Designing a minibinder against ribosomal protein S4

The target is 30S ribosomal protein S4 from a Candidatus Pacearchaeota archaeon: MKRKQKKFSWPRKLFDKIRITEENKLVEKYGLKNKKEIWKTEAKIKVFRTRAKSLLSSEEAEQKKFFNKLNLLGLKIETITGVLALNVEDLLKRRLSSMLVTNKVCNTAKEARQMVVHRNILVDGRVINIPSYLVNVDEEKKLKKGKKALILKKTESSDKLDNVNKIELEVK

The starting binder has 65 residues: HHDEEHDRELREIRREMEEFLEEFEEFMRRGGGEDDEEYREFRRELMRIKRRFERLMMAMAEDAQ

The predicted pose of the binder on its target:
């Protein structure tokens, strides 16, 4: 019971100031809605780290299965140490809004978030309107601007992209 | 315009401060007191982190102009 934190409380105040500064920069850098998006991402990283620690005694094949799941998200993991070194920005960079800026589809994270929310972004031909959607490695080169106009609803078959020229035949 | 360098530095400072707090809380739980040389070491380390953070804040403010 010899905790003297109250007599030396300003280290906690300094930590809070540093944390708030970092969180404010992350919200601005990645166009986040609020700080809860940071905390959710930190929680995911913690789950990954806990799983990685539990795998230290496991077979290499089981470890590779875990790494493969993380690598589908583009995290480029080869070792347990690599998982333990993950930070929150590693996941924030994989958000749809972030990838749009990285791929130069949008100029800013704020622009990207607005484009996504207003359904002006196609991921592999599908409209995705969730800025926090984590882009897979298979999808990262298939991000583009696009919007389904009301007349496109009649050509949303498997060949609808090739049928854009036939949209002019529709009366809607 | 060197925002990636500043962001990395800020993350490192936060991590360093978290480690400091963990060590300091353990020291206090062991019954450490202000008379201990270890306490004076914690105080010096805290001031070093504080100065590092303040320098970063000044650098970021200059780049924002």
């Amino acid at each position: 019971m010899k905790r003297k934190q109250k007599k030396f409380s300003w280290p906690r105040k300094l930590f809070d100031k540093i944390r708030i500064t970092e969180e404010n920069k992350l919200v601005e850098k990645y166009g986040l809605k609020n700080k809860k998006e940071i905390w959710k991402t930190e929680a995911k990283i913690k789950v990954f780290r806990t799983r990685a620690k539990s795998l230290l005694s496991s077979e290499e094949a089981e470890q590779k299965k875990f790494f493969n799941k993380l690598n589908l998200l583009g995290l480029k993991i080869e070792t347990i140490t690599g998982v333990l070194a993950l930070n929150v920005e590693d996941l924030l960079k994989r958000r749809l809004s972030s990838m749009l800026v990285t791929n130069k589809v949008c100029n800013t994270a704020k622009e990207a978030r607005q484009m996504v929310v207003h359904r002006n972004i196609l991921v592999d031909g599908r409209v995705i309107n969730i800025p926090s959607y984590l882009v897979n490695v298979d999808e990262e080169k298939k991000l583009k601007k696009g919007k389904k106009a009301l007349i496109l609803k009649k050509t949303e078959s498997s060949d609808k992209l090739d049928n854009v020229n036939k949209i002019e035949l529709e009366v809607k | 315009h060197h925002d990636e360098e500043h962001d990395r530095e800020l993350r490192e400072i936060r991590r360093e401060m978290e480690e400091f707090l963990e060590e300091f809380e353990e020291f206090m739980r062991r019954g450490g007191g202000e008379d201990d040389e270890e306490y004076r070491e914690f105080r010096r380390e805290l001031m070093r982190i504080k100065r590092r953070f303040e320098r970063l804040m000044m650098a970021m403010a200059e780049d924002a102009q």

The site is mostly helical and lies largely near the start of the target chain. It offers nonpolar side chains, including Phe8, Trp10, Pro11, Leu14, Phe15 and Ile18, alongside charged ones such as Arg12, Glu22, Lys25, Lys29, Glu42 and Glu89. The binder meets it with two helices joined by a loop. All structures and binding outcomes here are computed predictions, with no affinity measurements behind them. Each candidate is made from, and compared with, the best design so far, called the template.

1. What consequence do you predict for target engagement from R14Q? Prediction: Probably much weaker engagement. Arg14, in the binder's first helix, lies against the target's Ile18 and Arg19 and forms salt bridges with Glu22 and Glu42. Glutamine is shorter and uncharged, and the candidate finds no reliable placement on the target. Losing the positive charge that serves both glutamates is the likely cause. The template stands.

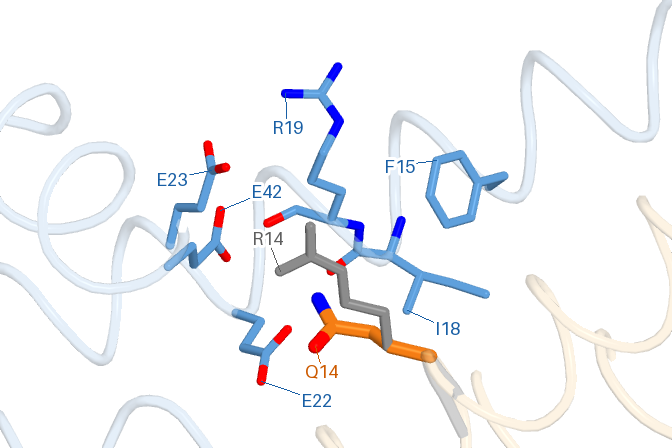
R14Q overlaid on the template's pose near target Ile18, Arg19, Glu22 and Glu42, with the old side chain gray, the new one orange and target residues blue. Here and below, any dashes link polar atoms that lie close in one sampled model; a bond that most other predictions lack is treated as absent in the text.

2. Does binding rise after M17Y and M28Q? Prediction: No, it falls steeply. Both sit in the binder's first helix, where Met17 nestles among the target's Pro11, Leu14, Phe15 and Ile18, while Met28 only grazes Arg3. No dependable complex emerges. A rigid tyrosine may fit poorly where flexible methionine lay, but the two replacements cannot be judged separately. Neither is kept.

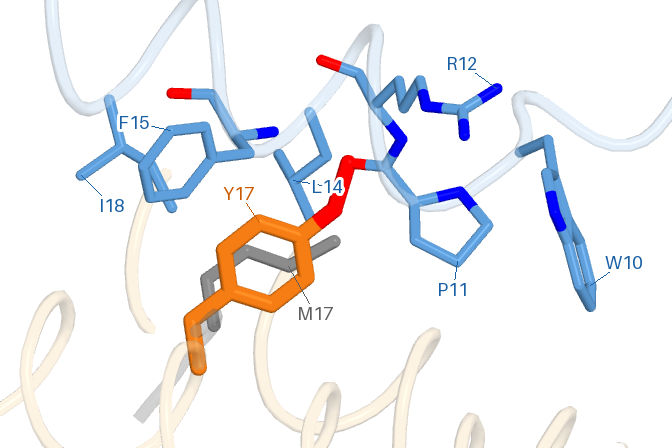
M17Y near target Pro11, Leu14, Phe15 and Ile18.

3. Can E34N be regarded as beneficial for engagement? Prediction: No, it is detrimental. Glu34, in the binder's loop, makes only passing contact with the target's Lys7, whereas asparagine forms a hydrogen bond to Arg3. The contacts alone do not explain the decline, though a negative charge may suit this basic stretch better. Glu34 stays.

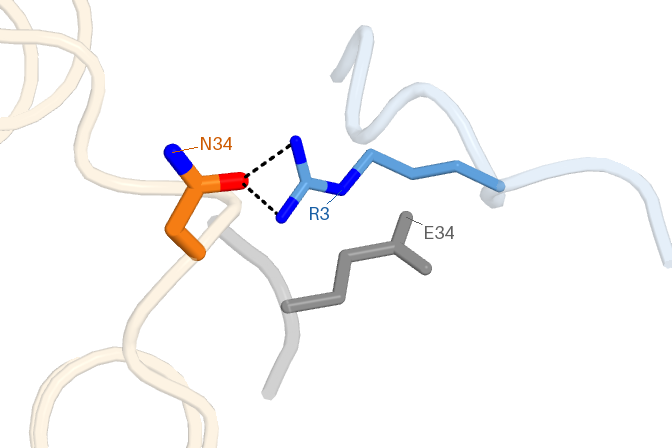
E34N near target Arg3, with the old binder overlaid on the new pose.

4. Would you estimate that M57I improves, impairs or maintains binding? Prediction: Likely maintains. Met57, in the binder's second helix, rests on the target's Thr21, which the shorter, branched isoleucine hardly reaches. That contact seems to contribute little. With no clear gain, the template is unchanged.

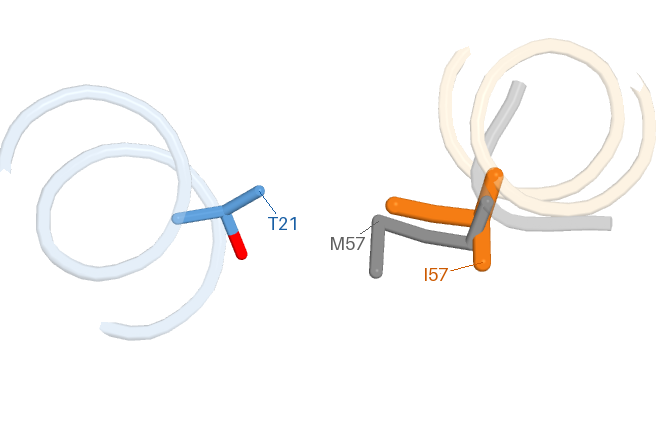
M57I beside target Thr21.

5. Should you expect F24V to boost binding? Prediction: No, expect a large decline. Phe24, in the binder's first helix, presses against the target's Phe8. With valine there, the binder's position on the target becomes uncertain. Valine is also nonpolar, so the size and flat face of the ring are probably what is missed. Phe24 is retained.

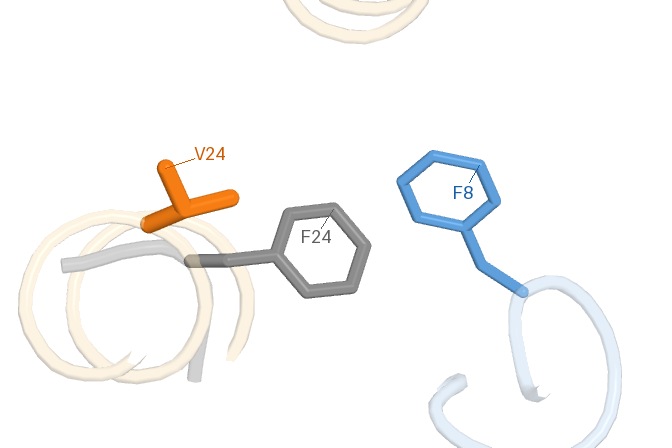
F24V beside target Phe8, overlaid on the template's pose.

6. What do you predict for target engagement with Y39H and R43M? Prediction: Probably stronger engagement. Tyr39 and Arg43, in the binder's second helix, each just brush the target's Phe8, and neither new side chain keeps a consistent target contact. The contacts therefore do not account for the gain. Removing a positive charge near a basic stretch of the target might help, but neither replacement is tested alone. Both enter the template.

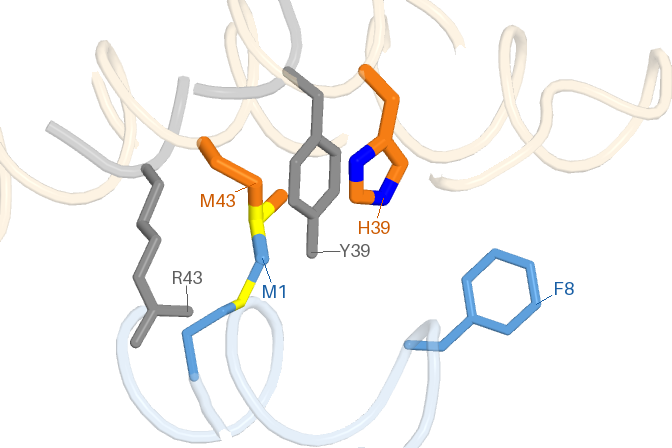
Y39H and R43M near target Met1 and Phe8.

7. Does binding rise after L21P? Prediction: No, it falls sharply. Leu21, in the binder's first helix, fits against the target's Pro11, Arg12 and Phe15. The proline candidate has no trustworthy bound arrangement. Proline lacks both leucine's reach and the backbone NH needed for helical hydrogen bonding, so it probably disturbs the helix as well as the packing. It is discarded.

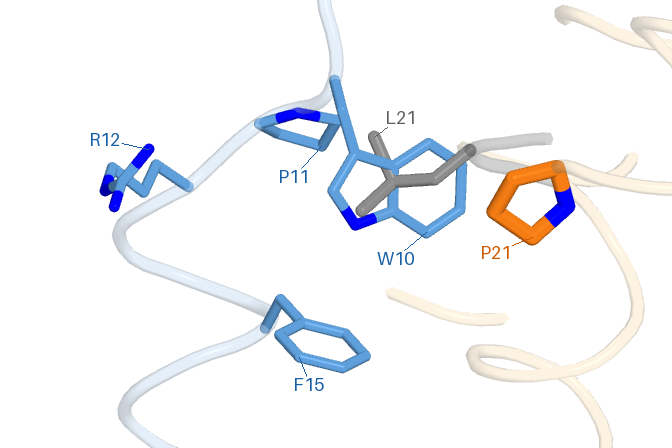
L21P near target Trp10, Pro11, Arg12 and Phe15.

8. Can D7L be regarded as beneficial for engagement? Prediction: Yes, it is beneficial. Asp7, early in the binder's first helix, forms salt bridges with the target's Lys25 and Lys29 but sits close to the like-charged Glu89. Leucine packs against all three and against Leu26, plausibly using the hydrocarbon stems of the charged side chains while relieving the repulsion. The binder's Asp3 now pairs with Lys25, and its Arg14 trades contact with the target's Ile18 for Phe15. This candidate becomes the template.

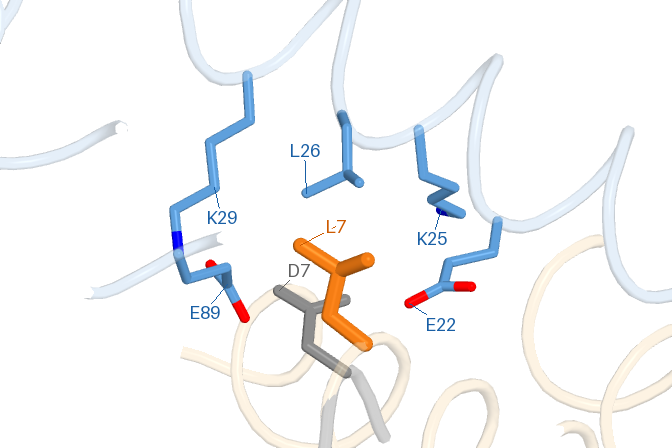
D7L among target Lys25, Leu26, Lys29 and Glu89.

9. Would you estimate that E25M improves, impairs or maintains binding? Prediction: Likely impairs, and severely. Glu25, in the binder's first helix, forms a salt bridge with the target's Arg12. Methionine cannot supply the opposite charge, and the candidate does not settle into a convincing complex. This charge pair appears to help position the helix, and Glu25 remains.

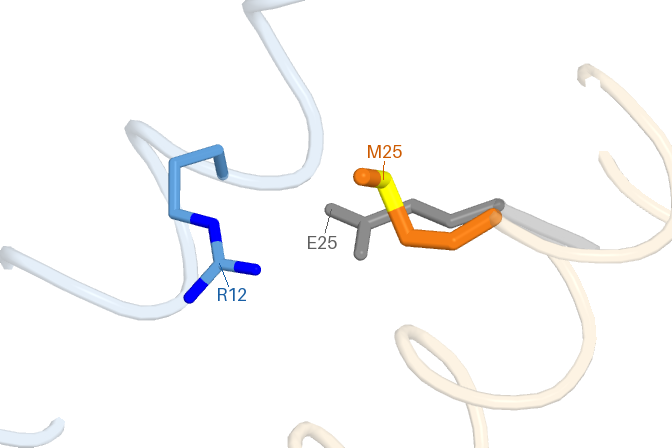
E25M beside target Arg12, overlaid on the template's pose.

10. Should you expect F53V to boost binding? Prediction: No, expect a steep decline. Phe53, in the binder's second helix, covers the target's Lys17, Ile18 and Thr21. Valine touches Leu14 and Ile18 instead, and the whole binder shifts. Its Leu10 and Leu46 gain contacts, but its Leu7, Ile13 and Met17 lose those with the target's Lys25, Ile18 and Pro11, respectively. The large ring seems to hold the binder in register, and it stays.

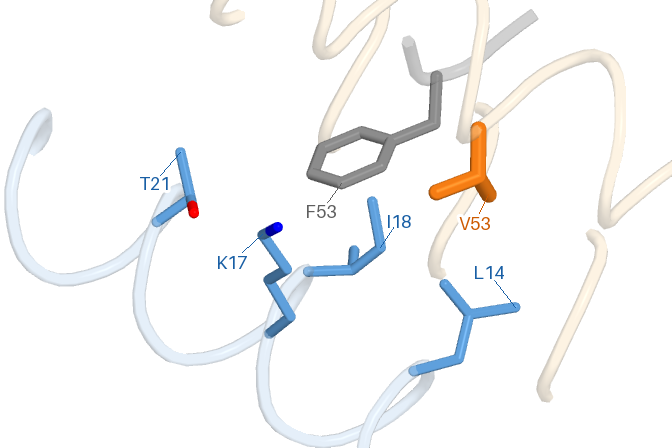
F53V near target Leu14, Lys17, Ile18 and Thr21.

11. What consequence do you predict for target engagement from E4D? Prediction: Probably no real change. Glu4, near the tip of the binder's first helix, scarcely meets the target's Lys29, while aspartate forms a salt bridge with it. A charge pair at the edge of an interface competes with water, which may be why it adds so little. The replacement is not adopted.

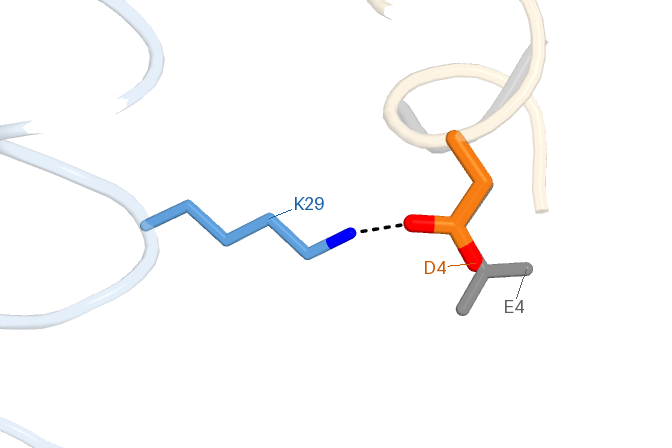
E4D beside target Lys29.

12. Does binding rise after E18D? Prediction: No, it falls. Glu18, in the binder's first helix, leans on the target's Phe15. Aspartate keeps the charge but is one carbon shorter and makes only marginal contact, and the binder's Arg14 also loses touch with Phe15. Length seems to matter here, and aspartate's lower helix propensity may add to the cost. Glu18 is kept.

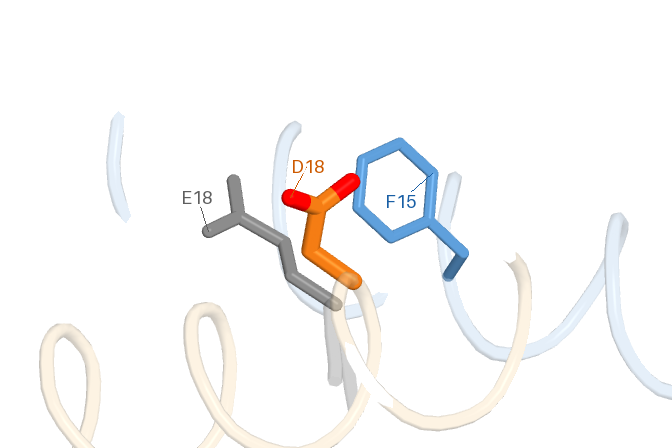
E18D beside target Phe15.

13. Can I13Y with E34W be regarded as beneficial for engagement? Prediction: No, the pair is highly detrimental. The binder's Ile13, in the first helix, contacts the target's Ile18, and in this template its loop residue Glu34 lies against the target's Lys7 and forms a salt bridge with it. The candidate yields no credible docking. Tyrosine may crowd the interface and tryptophan forfeits the charge pair, so either or both could be responsible. Neither goes forward.

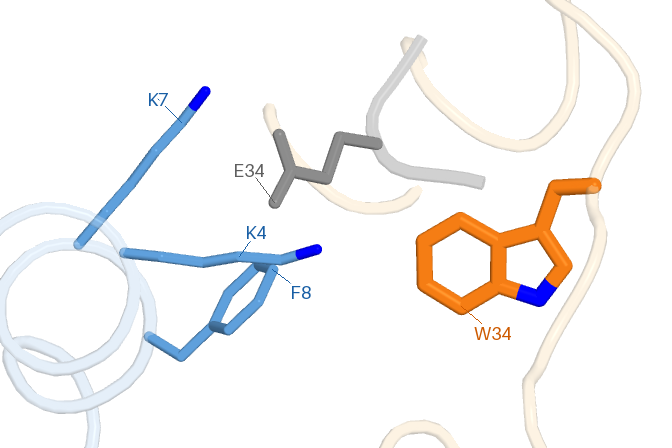
E34W near target Lys4, Lys7 and Phe8, overlaid on the template's pose.

14. Would you estimate that I13L improves, impairs or maintains binding? Prediction: Likely improves. At this first-helix position, leucine meets the target's Ile18 just as isoleucine does, while the binder's Met17 gives up its own contact with Ile18. The contacts offer no clear reason for the gain. Leucine branches farther from the backbone and generally suits helices better, which may help. It joins the template.

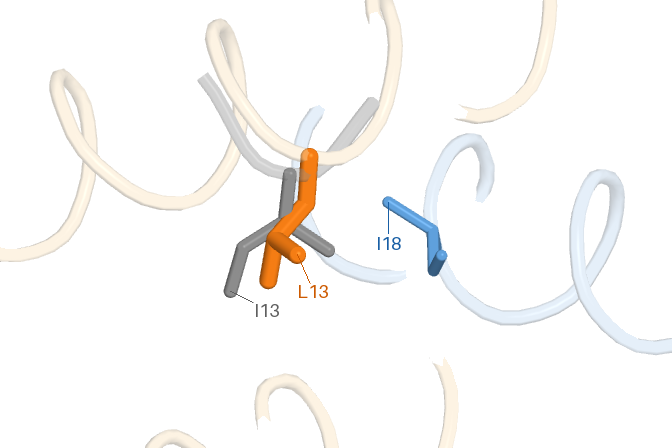
I13L beside target Ile18.

15. Should you expect L7Y with F53I to boost binding? Prediction: No, expect a major decline. The binder's Leu7 lies against the target's Lys25, Leu26 and Glu89, and its Phe53 against Lys17, Ile18 and Thr21. With both replaced, the binding mode is unresolved. Losing the ring at position 53 could be enough, given F53V, so the effect of tyrosine at position 7 remains unknown. The template holds.

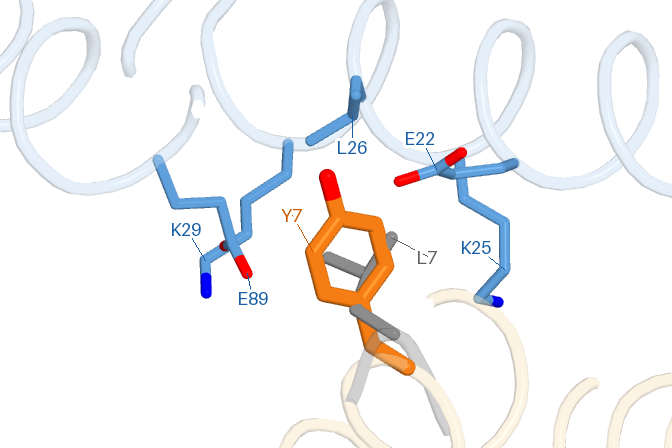
L7Y near target Lys25, Leu26, Lys29 and Glu89, overlaid on the template's pose.

16. What do you predict for target engagement with M17A? Prediction: Probably far weaker engagement. The binder's Met17 spans the target's Pro11, Leu14 and Phe15, but alanine reaches only Phe15. The binder's Phe20 and Leu46 come into contact with Phe15 as its Arg14 and Glu18 let go, and its Leu7 leaves the target's Lys25. Alanine probably leaves a gap that this rearrangement fills poorly. Met17 is retained.

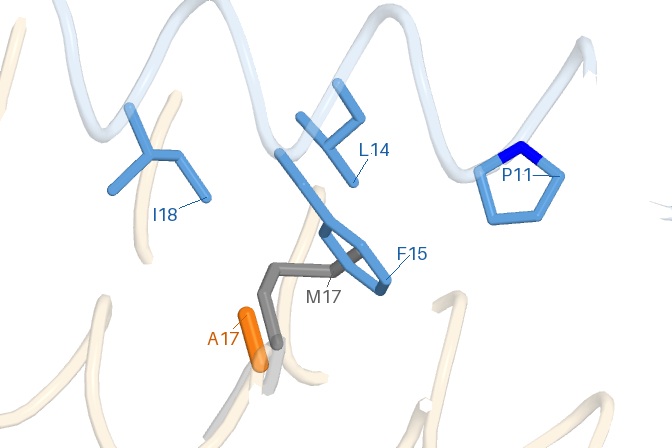
M17A near target Pro11, Leu14, Phe15 and Ile18.

The best design overall is candidate 14, which carries D7L, I13L, Y39H and R43M. It is predicted to bind far better than the starting binder, and its interface is modelled with confidence.

Its sequence is: HHDEEHLRELRELRREMEEFLEEFEEFMRRGGGEDDEEHREFMRELMRIKRRFERLMMAMAEDAQ

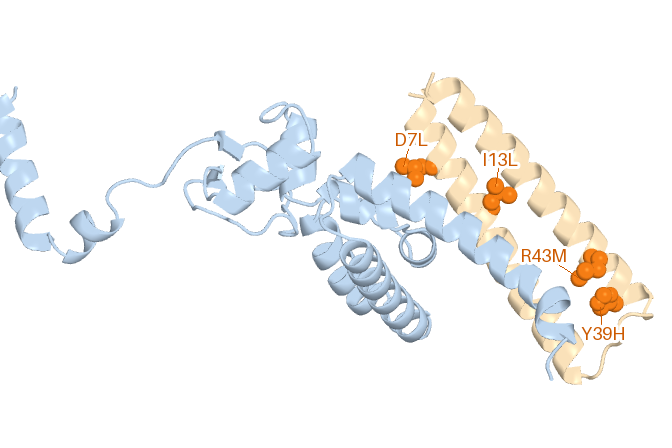
The final complex, with the target pale blue, the binder pale orange and side chains that differ from the start as orange spheres.

The predictions favor a binder that covers the target's nonpolar strip with well-fitted side chains. That means aromatic rings at binder position 24, against the target's Phe8 and Pro11, and at position 53, over Lys17, Ile18 and Thr21. It also means a long, flexible methionine at 17 and leucine at 21, around the target's Pro11 and Phe15. Leucine is favored over isoleucine at binder position 13, facing Ile18, and over aspartate at 7, between the target's Lys25, Leu26 and Glu89.

Around that strip, the predictions favor matched charges: binder Arg14 for the target's Glu22 and Glu42, binder Glu25 for Arg12, and binder Glu34 for the basic stretch holding Arg3 and Lys7. Binder position 18 does better with glutamate's reach toward Phe15 than with aspartate. The binder's His39 and Met43 are favored as a pair, for unclear reasons, while positions 4 and 57 tolerate the conservative replacements tried. The changes to avoid are shrinking the central nonpolar side chains, neutralizing those matched charges and putting proline in the middle of the first helix. Added aromatic bulk at binder positions 7, 13, 17 and 34 is suspect, though it appears only in paired replacements.